The target is a bacterial N-acetyltransferase, or possibly one domain of it, with this sequence: MGKIIDNTIARRFEMDLEGQIVFANYRIDQNILFINYVESPPELRGTGAAGKLMEGIMGIAKERSYKVVPICSYAVSWIRRHEEYQSLLV

The starting antibody Fv, numbered sequentially along each of VH and VL, is: VH: EVQLVQSGAEVKKPGASVKVSCEASGYTITNDFINWVRQATGQGPEWMGWMFPGTGVTGYAQKFQGRVTLTGDTSISTAYMELSSLRSEDTAVYYCARLEFDGIEGPPPGFDLWGRGTLVTVSS VL: DIVMTQSPSILSASVGDRVTITCRASQTAGSELAWYQQKPAEAPKLLIYKASSLQSGVPSRFSGSGSGTEFTLTISSLQPDDFGIYYCQQPGLVSHNFGQGTKVEIK

Backbone model:
Amino acid sequence: MGKIIDNTIARRFEMDLEGQIVFANYRIDQNILFINYVESPPELRGTGAAGKLMEGIMGIAKERSYKVVPICSYAVSWIRRHEEYQSLLV
Amino acid sequence: EVQLVQSGAEVKKPGASVKVSCEASGYTITNDFINWVRQATGQGPEWMGWMFPGTGVTGYAQKFQGRVTLTGDTSISTAYMELSSLRSEDTAVYYCARLEFDGIEGPPPGFDLWGRGTLVTVSS
Amino acid sequence: DIVMTQSPSILSASVGDRVTITCRASQTAGSELAWYQQKPAEAPKLLIYKASSLQSGVPSRFSGSGSGTEFTLTISSLQPDDFGIYYCQQPGLVSHNFGQGTKVEIK
Repeated sequence: MGKIIDNTIARRFEMDLEGQIVFANYRIDQNILFINYVESPPELRGTGAAGKLMEGIMGIAKERSYKVVPICSYAVSWIRRHEEYQSLLV
Repeated sequence: EVQLVQSGAEVKKPGASVKVSCEASGYTITNDFINWVRQATGQGPEWMGWMFPGTGVTGYAQKFQGRVTLTGDTSISTAYMELSSLRSEDTAVYYCARLEFDGIEGPPPGFDLWGRGTLVTVSS
Repeated sequence: DIVMTQSPSILSASVGDRVTITCRASQTAGSELAWYQQKPAEAPKLLIYKASSLQSGVPSRFSGSGSGTEFTLTISSLQPDDFGIYYCQQPGLVSHNFGQGTKVEIK
């Protein structure tokens, strides 16, 4: 199960997929979620793991009433391809 | 040496636009934020917005939303600030400033490198 | 937006004095606060970041403290080069509001 853990100490969202961690470093400032860096381990590349993480993060942003600013190139590109989430952008 | 070099002073009429350039030398512009701050005579600095040259993403101060456009051209290590619909109240010195970025540890909390400023005068 | 309020607005002091400038944030800023010095006709210069970390090249007579909503900048023994205007700022990714400034001038 790809449940997302909010690691508030390390300031990253994590998803454990069969023992491999895909994660996104973030910062929250004034109810805005900045997505700074997204990493998928080599074992999960080509599996859509980073995309699953992004979808989960956007769900969390909705639930917590955050607006989102994607900083890193992966997050920018992913949100551009998923127009259903663009209403969450600042 | 690491520096931000800004374009020269501008004189504009109300209703016009101005575009100020900020060229980085001595470091890689794509890895850090460029911020724009203005300061009218006798007043404190006023933040206008930031742009991340590596991805082109921007954030604007609410006061300037709709009038300011921040852009960059990484091939010449240059950031730009364009302010439209100028008014006399826009007369100020405009600065570019660097905010260092580390995507894992987050940015340091200060503008550690500033341009010398560009005076923009708006008069009829 | 987080409003930064400095006190005092003007501080008259003599060379050798210990001076303290206070910055209050309207909402918690954690430890994400910077202090700048500005001299006439110059850009601001970063002195302190993350409330208490001294920027490279800044004399050790400058120190910062505080967290949450209240922060201080201290100059332990004021020197002639230290007269000018000091600003606090929360340098984040959303709002980078500066305080209104504190002018430190010769008594």

All structures and binding effects described here are model predictions, and none should be taken as an experimental result.

## Trial 1: VH 104 and VL 94

What happens when VH I104->L in CDR-H3 is paired with VL V94->T in CDR-L3? The pair is predicted to be damaging, and the starting design remains the incumbent, the best design so far.

VH I104 only grazes target N25, while VL V94 rests against target D29, Q30, I32 and F34. Threonine has valine's shape but puts a hydroxyl beside this partly hydrophobic patch, which may be the cost. The variant has no reliable pose, however, and either edit could be responsible.

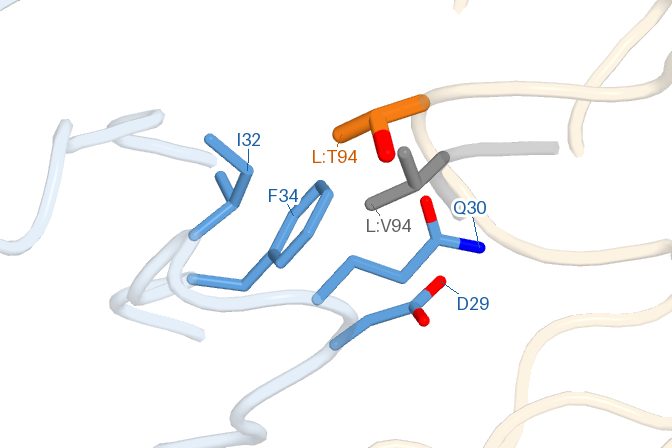
VL V94->T is shown near target D29, Q30, I32 and F34, with the old side chain gray, the new one orange and target residues blue. Each close-up shows one of several predicted models, with close polar atoms joined by dashes; the text follows the consensus of the predictions, so the two can differ.

## Trial 2: VL 95

Does the extra methyl group of VL S95->T, in CDR-L3, matter? The edit is predicted to be tolerated, with essentially no change, so the incumbent stays.

The serine brushes Q30 in a target loop, and the threonine makes no lasting contact. So little is at stake that either small hydroxyl side chain seems to serve.

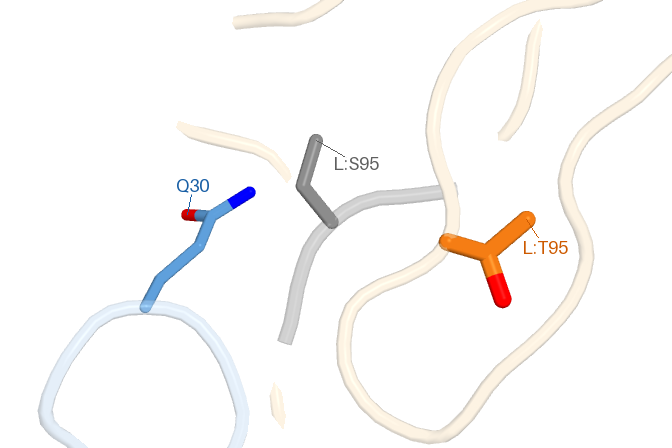
VL S95->T is shown with target Q30.

## Trial 3: VL 32 and VL 93

How does the design respond to VL E32->W in CDR-L1 together with VL L93->E in CDR-L3? This combination is predicted to be severely damaging and is dropped.

In the incumbent, VL E32 lies at the edge of target R27. VL L93 packs against target F34 while its backbone hydrogen-bonds to target D29. The edits remove an acid near an arginine and put another near an aspartate and an aromatic ring. Both look chemically unfavorable, but the model cannot place the variant with confidence, and their effects cannot be separated.

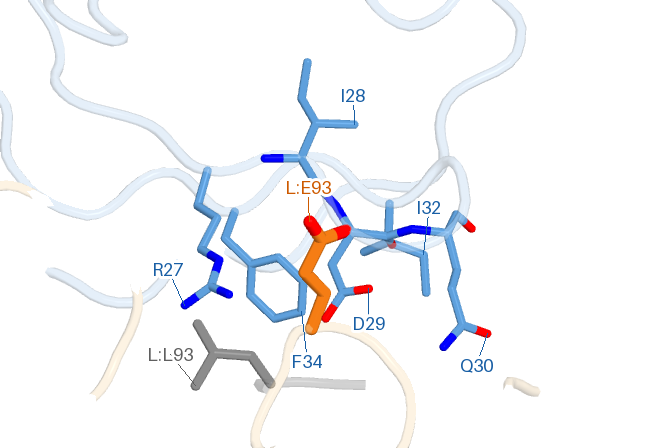
VL L93->E, laid onto the earlier design's pose, is shown with target R27, I28, D29, Q30, I32 and F34.

## Trial 4: VL 93

Can an isomer stand in for leucine, as in VL L93->I? The model predicts that this swap is damaging, and leucine stays.

Isoleucine keeps both the backbone hydrogen bond to target D29 and the packing on target F34, so the local contacts do not explain the result. Elsewhere, VH V57 loses its packing on target I71. Branching closer to the backbone might shift how the Fv sits, though that is only an inference.

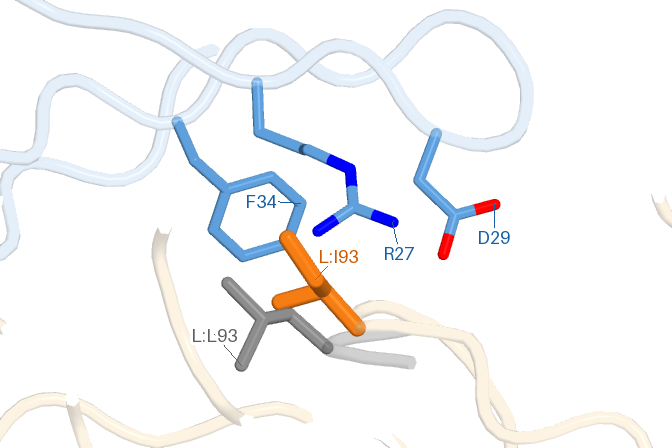
VL L93->I is shown with target R27, D29 and F34.

## Trial 5: VH 101 and VL 93

What follows from VH F101->P in CDR-H3 combined with VL L93->F? Together they are predicted to be highly damaging, leaving the incumbent in place.

VH F101 lies against N36 and I71 on the target's strands. Proline removes that broad ring and constrains the loop's backbone, while phenylalanine at VL 93 needs more room beside target F34. Either could explain why no dependable pose emerges.

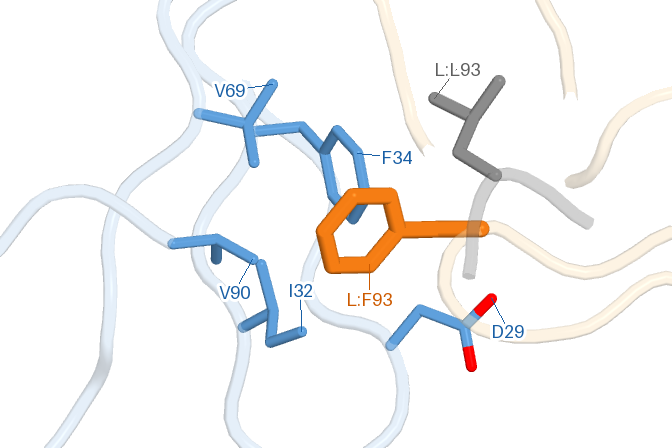
VL L93->F, laid onto the earlier design's pose, is shown with target D29, I32, F34, V69 and V90.

## Trial 6: VH 104 and VH 106

How does CDR-H3 fare with the more polar VH I104->R and VH G106->N? The pair is predicted to be advantageous, and both edits are carried into a new incumbent.

Where isoleucine only skimmed target N25, VH R104 packs against target Y37. Arginine's long chain and flat charged tip are well suited to lying along an aromatic ring. VH N106 lightly touches target R11, where glycine had no stable contact. The new packing is a plausible source of the gain, although neither edit is tested alone.

VH V57 loses its packing on target I71 here too, so that contact appears dispensable. In this incumbent, VL E32 also forms salt bridges with target R11 and R27.

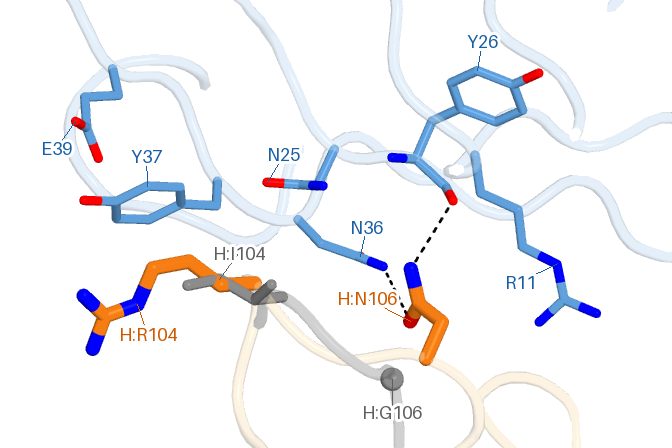
VH I104->R and VH G106->N are shown with target R11, N25, Y26, N36, Y37 and E39.

## Trial 7: VH 55 and VH 103

What do the hydrophobic edits VH T55->I in CDR-H2 and VH G103->L in CDR-H3 bring? They are predicted to be strongly damaging, and neither is kept.

VH T55 hydrogen-bonds to the backbone of target I71 and packs against S73 and V76 in a target helix. Isoleucine has no hydroxyl to offer that backbone. VH G103 sits just within reach of target N25, N36 and Y37, where leucine may not fit. With no trustworthy pose for the variant, both explanations remain open.

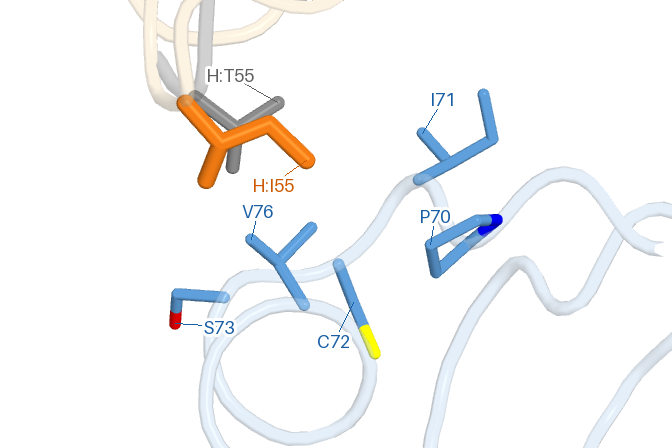
VH T55->I, laid onto the earlier design's pose, is shown with target P70, I71, C72, S73 and V76.

## Trial 8: VH 106 and VL 32

Suppose VH N106->G restores the original glycine while VL E32->Y adds a ring: what then? The prediction is that this is very damaging, so the incumbent is unchanged.

VH N106 has only a faint contact with target R11, whereas VL E32 pairs its charge with target R11 and R27. Tyrosine cannot form those salt bridges, making it the likelier reason the model finds no convincing pose. The reversion may contribute as well.

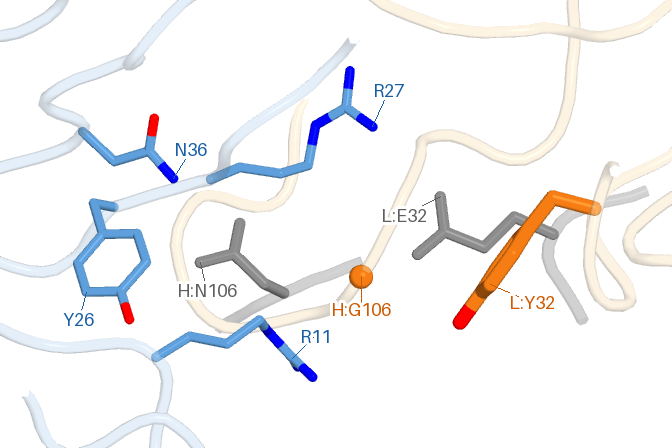
VH N106->G and VL E32->Y are shown with target R11, Y26, R27 and N36.

## Trial 9: VH 52 and VL 94

What is the effect of VH F52->I in CDR-H2 alongside VL V94->H? A severely damaging effect is predicted, and the pair is set aside.

VH F52 is among the aromatic residues gathered around target I71, and isoleucine offers less surface to cover it. VL V94 now packs on target D29, Q30 and F34, a spot that a larger, polar histidine might crowd. The variant's pose is too uncertain to tell which matters more.

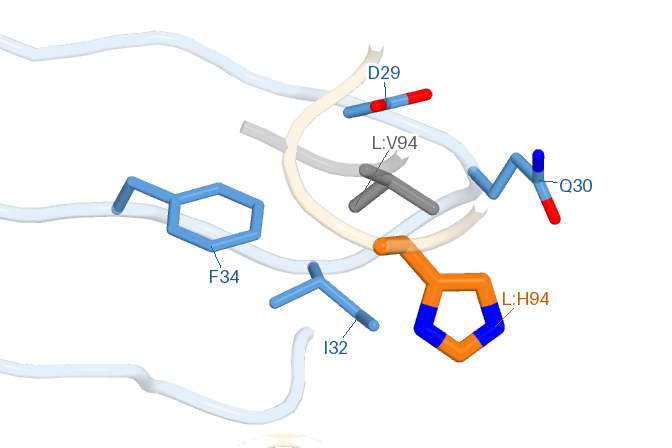
VL V94->H is shown with target D29, Q30, I32 and F34.

## Trial 10: VL 32

What changes when VL E32->D shortens the side chain but keeps its charge? The edit is predicted to be tolerated, leaving the design about level with the incumbent, which retains glutamate.

Aspartate holds the salt bridge to target R27 but no longer makes the one to target R11. This suggests that a negative charge near R27 matters more than the exact reach of the side chain.

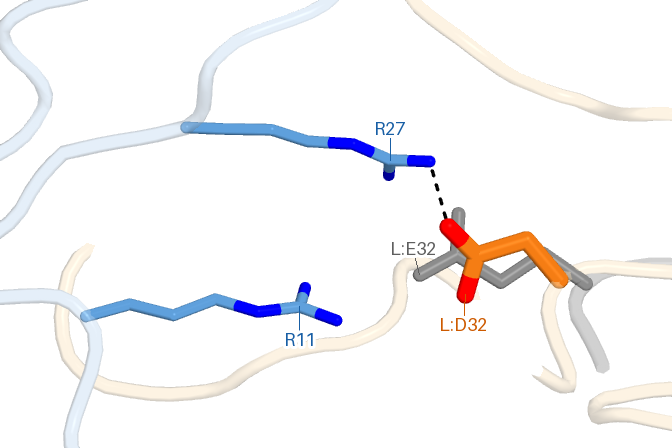
VL E32->D is shown with target R11 and R27.

## Trial 11: VH 57 and VL 32

Where do VH V57->I in CDR-H2 and VL E32->T lead? The two are predicted to be highly damaging and go no further.

VH V57 only skirts target V69, P70, I71 and V76, and isoleucine is a modest enlargement. Threonine at VL 32 gives up the salt bridges to target R11 and R27, and the variant cannot be posed reliably. Tryptophan, tyrosine and threonine here have each accompanied a large predicted loss, whereas aspartate has not. That points to the charge, although each neutral residue came with a second edit.

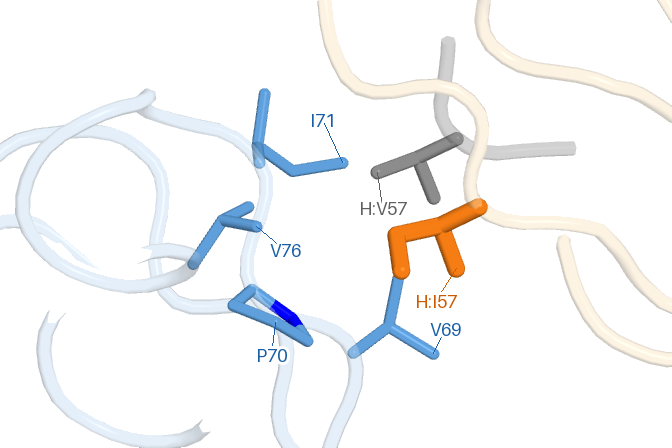
VH V57->I is shown with target V69, P70, I71 and V76.

## Trial 12: VL 94

What does trimming the side chain with VL V94->A do? This single edit is predicted to be strongly advantageous, and it joins the incumbent.

Alanine keeps valine's packing on target D29, Q30 and F34 and adds a backbone hydrogen bond to D29. Next door, VL L93 gains packing on target R27. A smaller, unbranched residue probably lets CDR-L3 settle closer to the target strand, which would also fit the poor showing of the variants carrying threonine or histidine here.

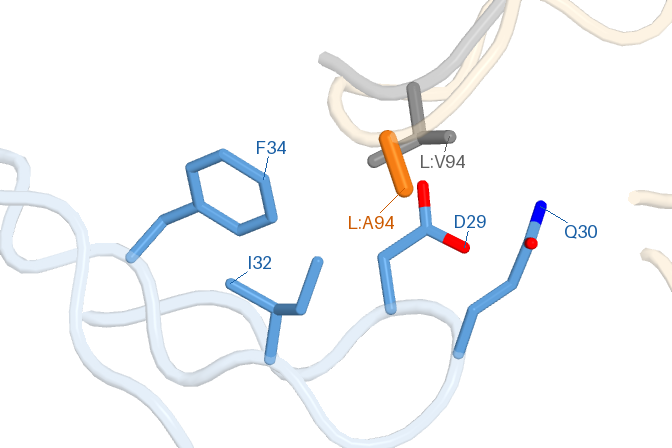
VL V94->A is shown with target D29, Q30, I32 and F34.

## Trial 13: VL 29 and VL 93

How does VL L93->I fare in this background, joined by VL A29->V in CDR-L1? The combination is predicted to be very damaging, and the incumbent stands.

Neither residue at VL 29 holds a contact with the target. VL I93 preserves leucine's packing on target R27 and F34 and its backbone bond to target D29. The differences lie elsewhere: VL E32 loses its salt bridge to target R11, and VH W50 gains packing on target V69.

These changes hardly explain so large a drop, since trial 10 gives up the same salt bridge at no evident cost. Trial 4 casts suspicion on the isoleucine, but the valine could also disturb CDR-L1.

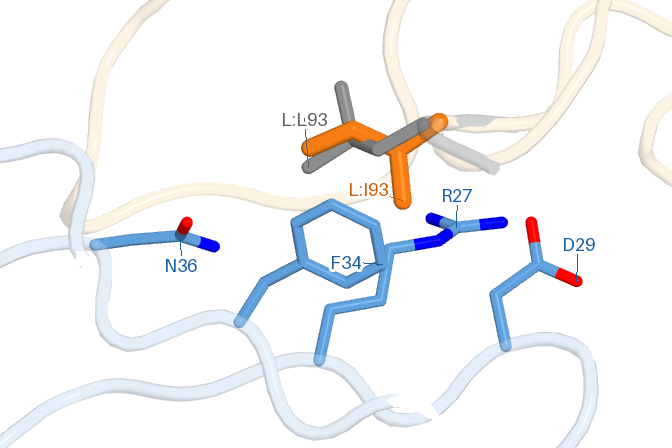
VL L93->I is shown with target R27, D29, F34 and N36.

## Trial 14: VH 101 and VL 94

What comes of enlarging two side chains, with VH F101->W and VL A94->M? The outcome is predicted to be strongly damaging, so both edits are discarded.

Tryptophan packs on target N36 and I71, as phenylalanine does. Methionine keeps the backbone bond to target D29 and the packing on D29 and F34, but trades target Q30 for I32. VH W50 again picks up target V69.

Meanwhile, VL L93 loses both its packing on target R27 and its backbone bond to target D29. Extra bulk at VL 94 may push this neighbor out of place, though the tryptophan's share is unknown.

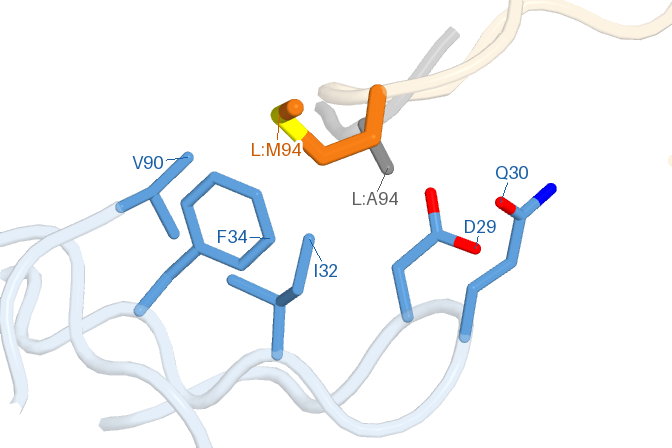
VL A94->M is shown with target D29, Q30, I32, F34 and V90.

## Trial 15: VH 31 and VL 30

What about adding two acids, through VH N31->D in CDR-H1 and VL G30->D in CDR-L1? This pair is predicted to be advantageous, and both edits enter the incumbent.

VL D30 forms a salt bridge with target R11, where glycine had no steady contact. VH 31 stays out of regular contact before and after. The salt bridge is therefore the more natural explanation, although no variant isolates it. VH W50 gains packing on target V69, but it also does so in two damaging trials, so that says little.

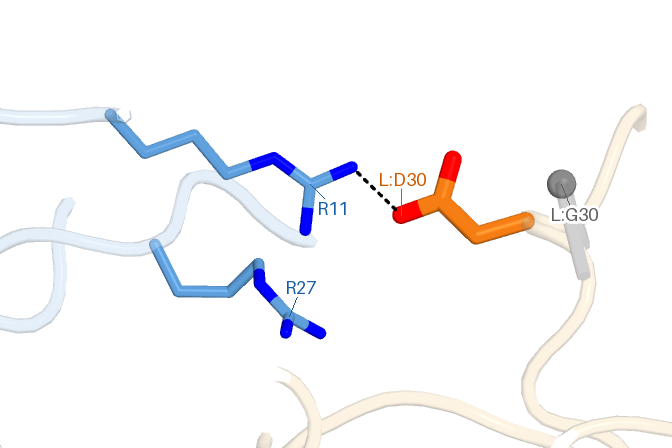
VL G30->D is shown with target R11 and R27.

## The resulting design

The best design overall carries VH N31->D, VH I104->R, VH G106->N, VL G30->D and VL V94->A. It is predicted to be far better than the start, and its interface is modelled with confidence.

Its sequence is: VH: EVQLVQSGAEVKKPGASVKVSCEASGYTITDDFINWVRQATGQGPEWMGWMFPGTGVTGYAQKFQGRVTLTGDTSISTAYMELSSLRSEDTAVYYCARLEFDGRENPPPGFDLWGRGTLVTVSS VL: DIVMTQSPSILSASVGDRVTITCRASQTADSELAWYQQKPAEAPKLLIYKASSLQSGVPSRFSGSGSGTEFTLTISSLQPDDFGIYYCQQPGLASHNFGQGTKVEIK

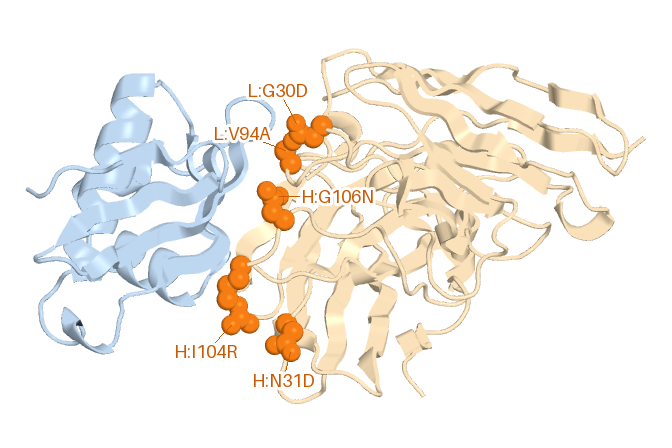
The whole final complex is shown with the target pale blue, the binder pale orange and side chains that differ from the start as orange spheres.

## What this target wants

Around target I71, the predictions favor an aromatic cluster of VH F33, W50, F52 and F101, with the small polar VH T55 hydrogen-bonding to the target backbone. Nearby, the long VH R104 lies against target Y37.

Target R11 and R27 call for acidic and polar partners: glutamate or aspartate at VL 32, aspartate at VL 30, and asparagine at VH 106, which hydrogen-bonds to both arginines in the final model.

At target D29, Q30 and F34, the predictions favor a close fit of CDR-L3, with leucine at VL 93 and alanine at VL 94 both bonding to D29 through their backbones. Shrinking VL 94 is the clearest single gain. VL S95 hydrogen-bonds to Q30 in the final model, though threonine is tolerated there in the starting design.

The predictions argue against isoleucine at VL 93. On the weaker evidence of paired edits, they also discourage other replacements for that leucine, bulk at VL 94, a neutral residue at VL 32, and changes to VH F52, T55, F101 or G103.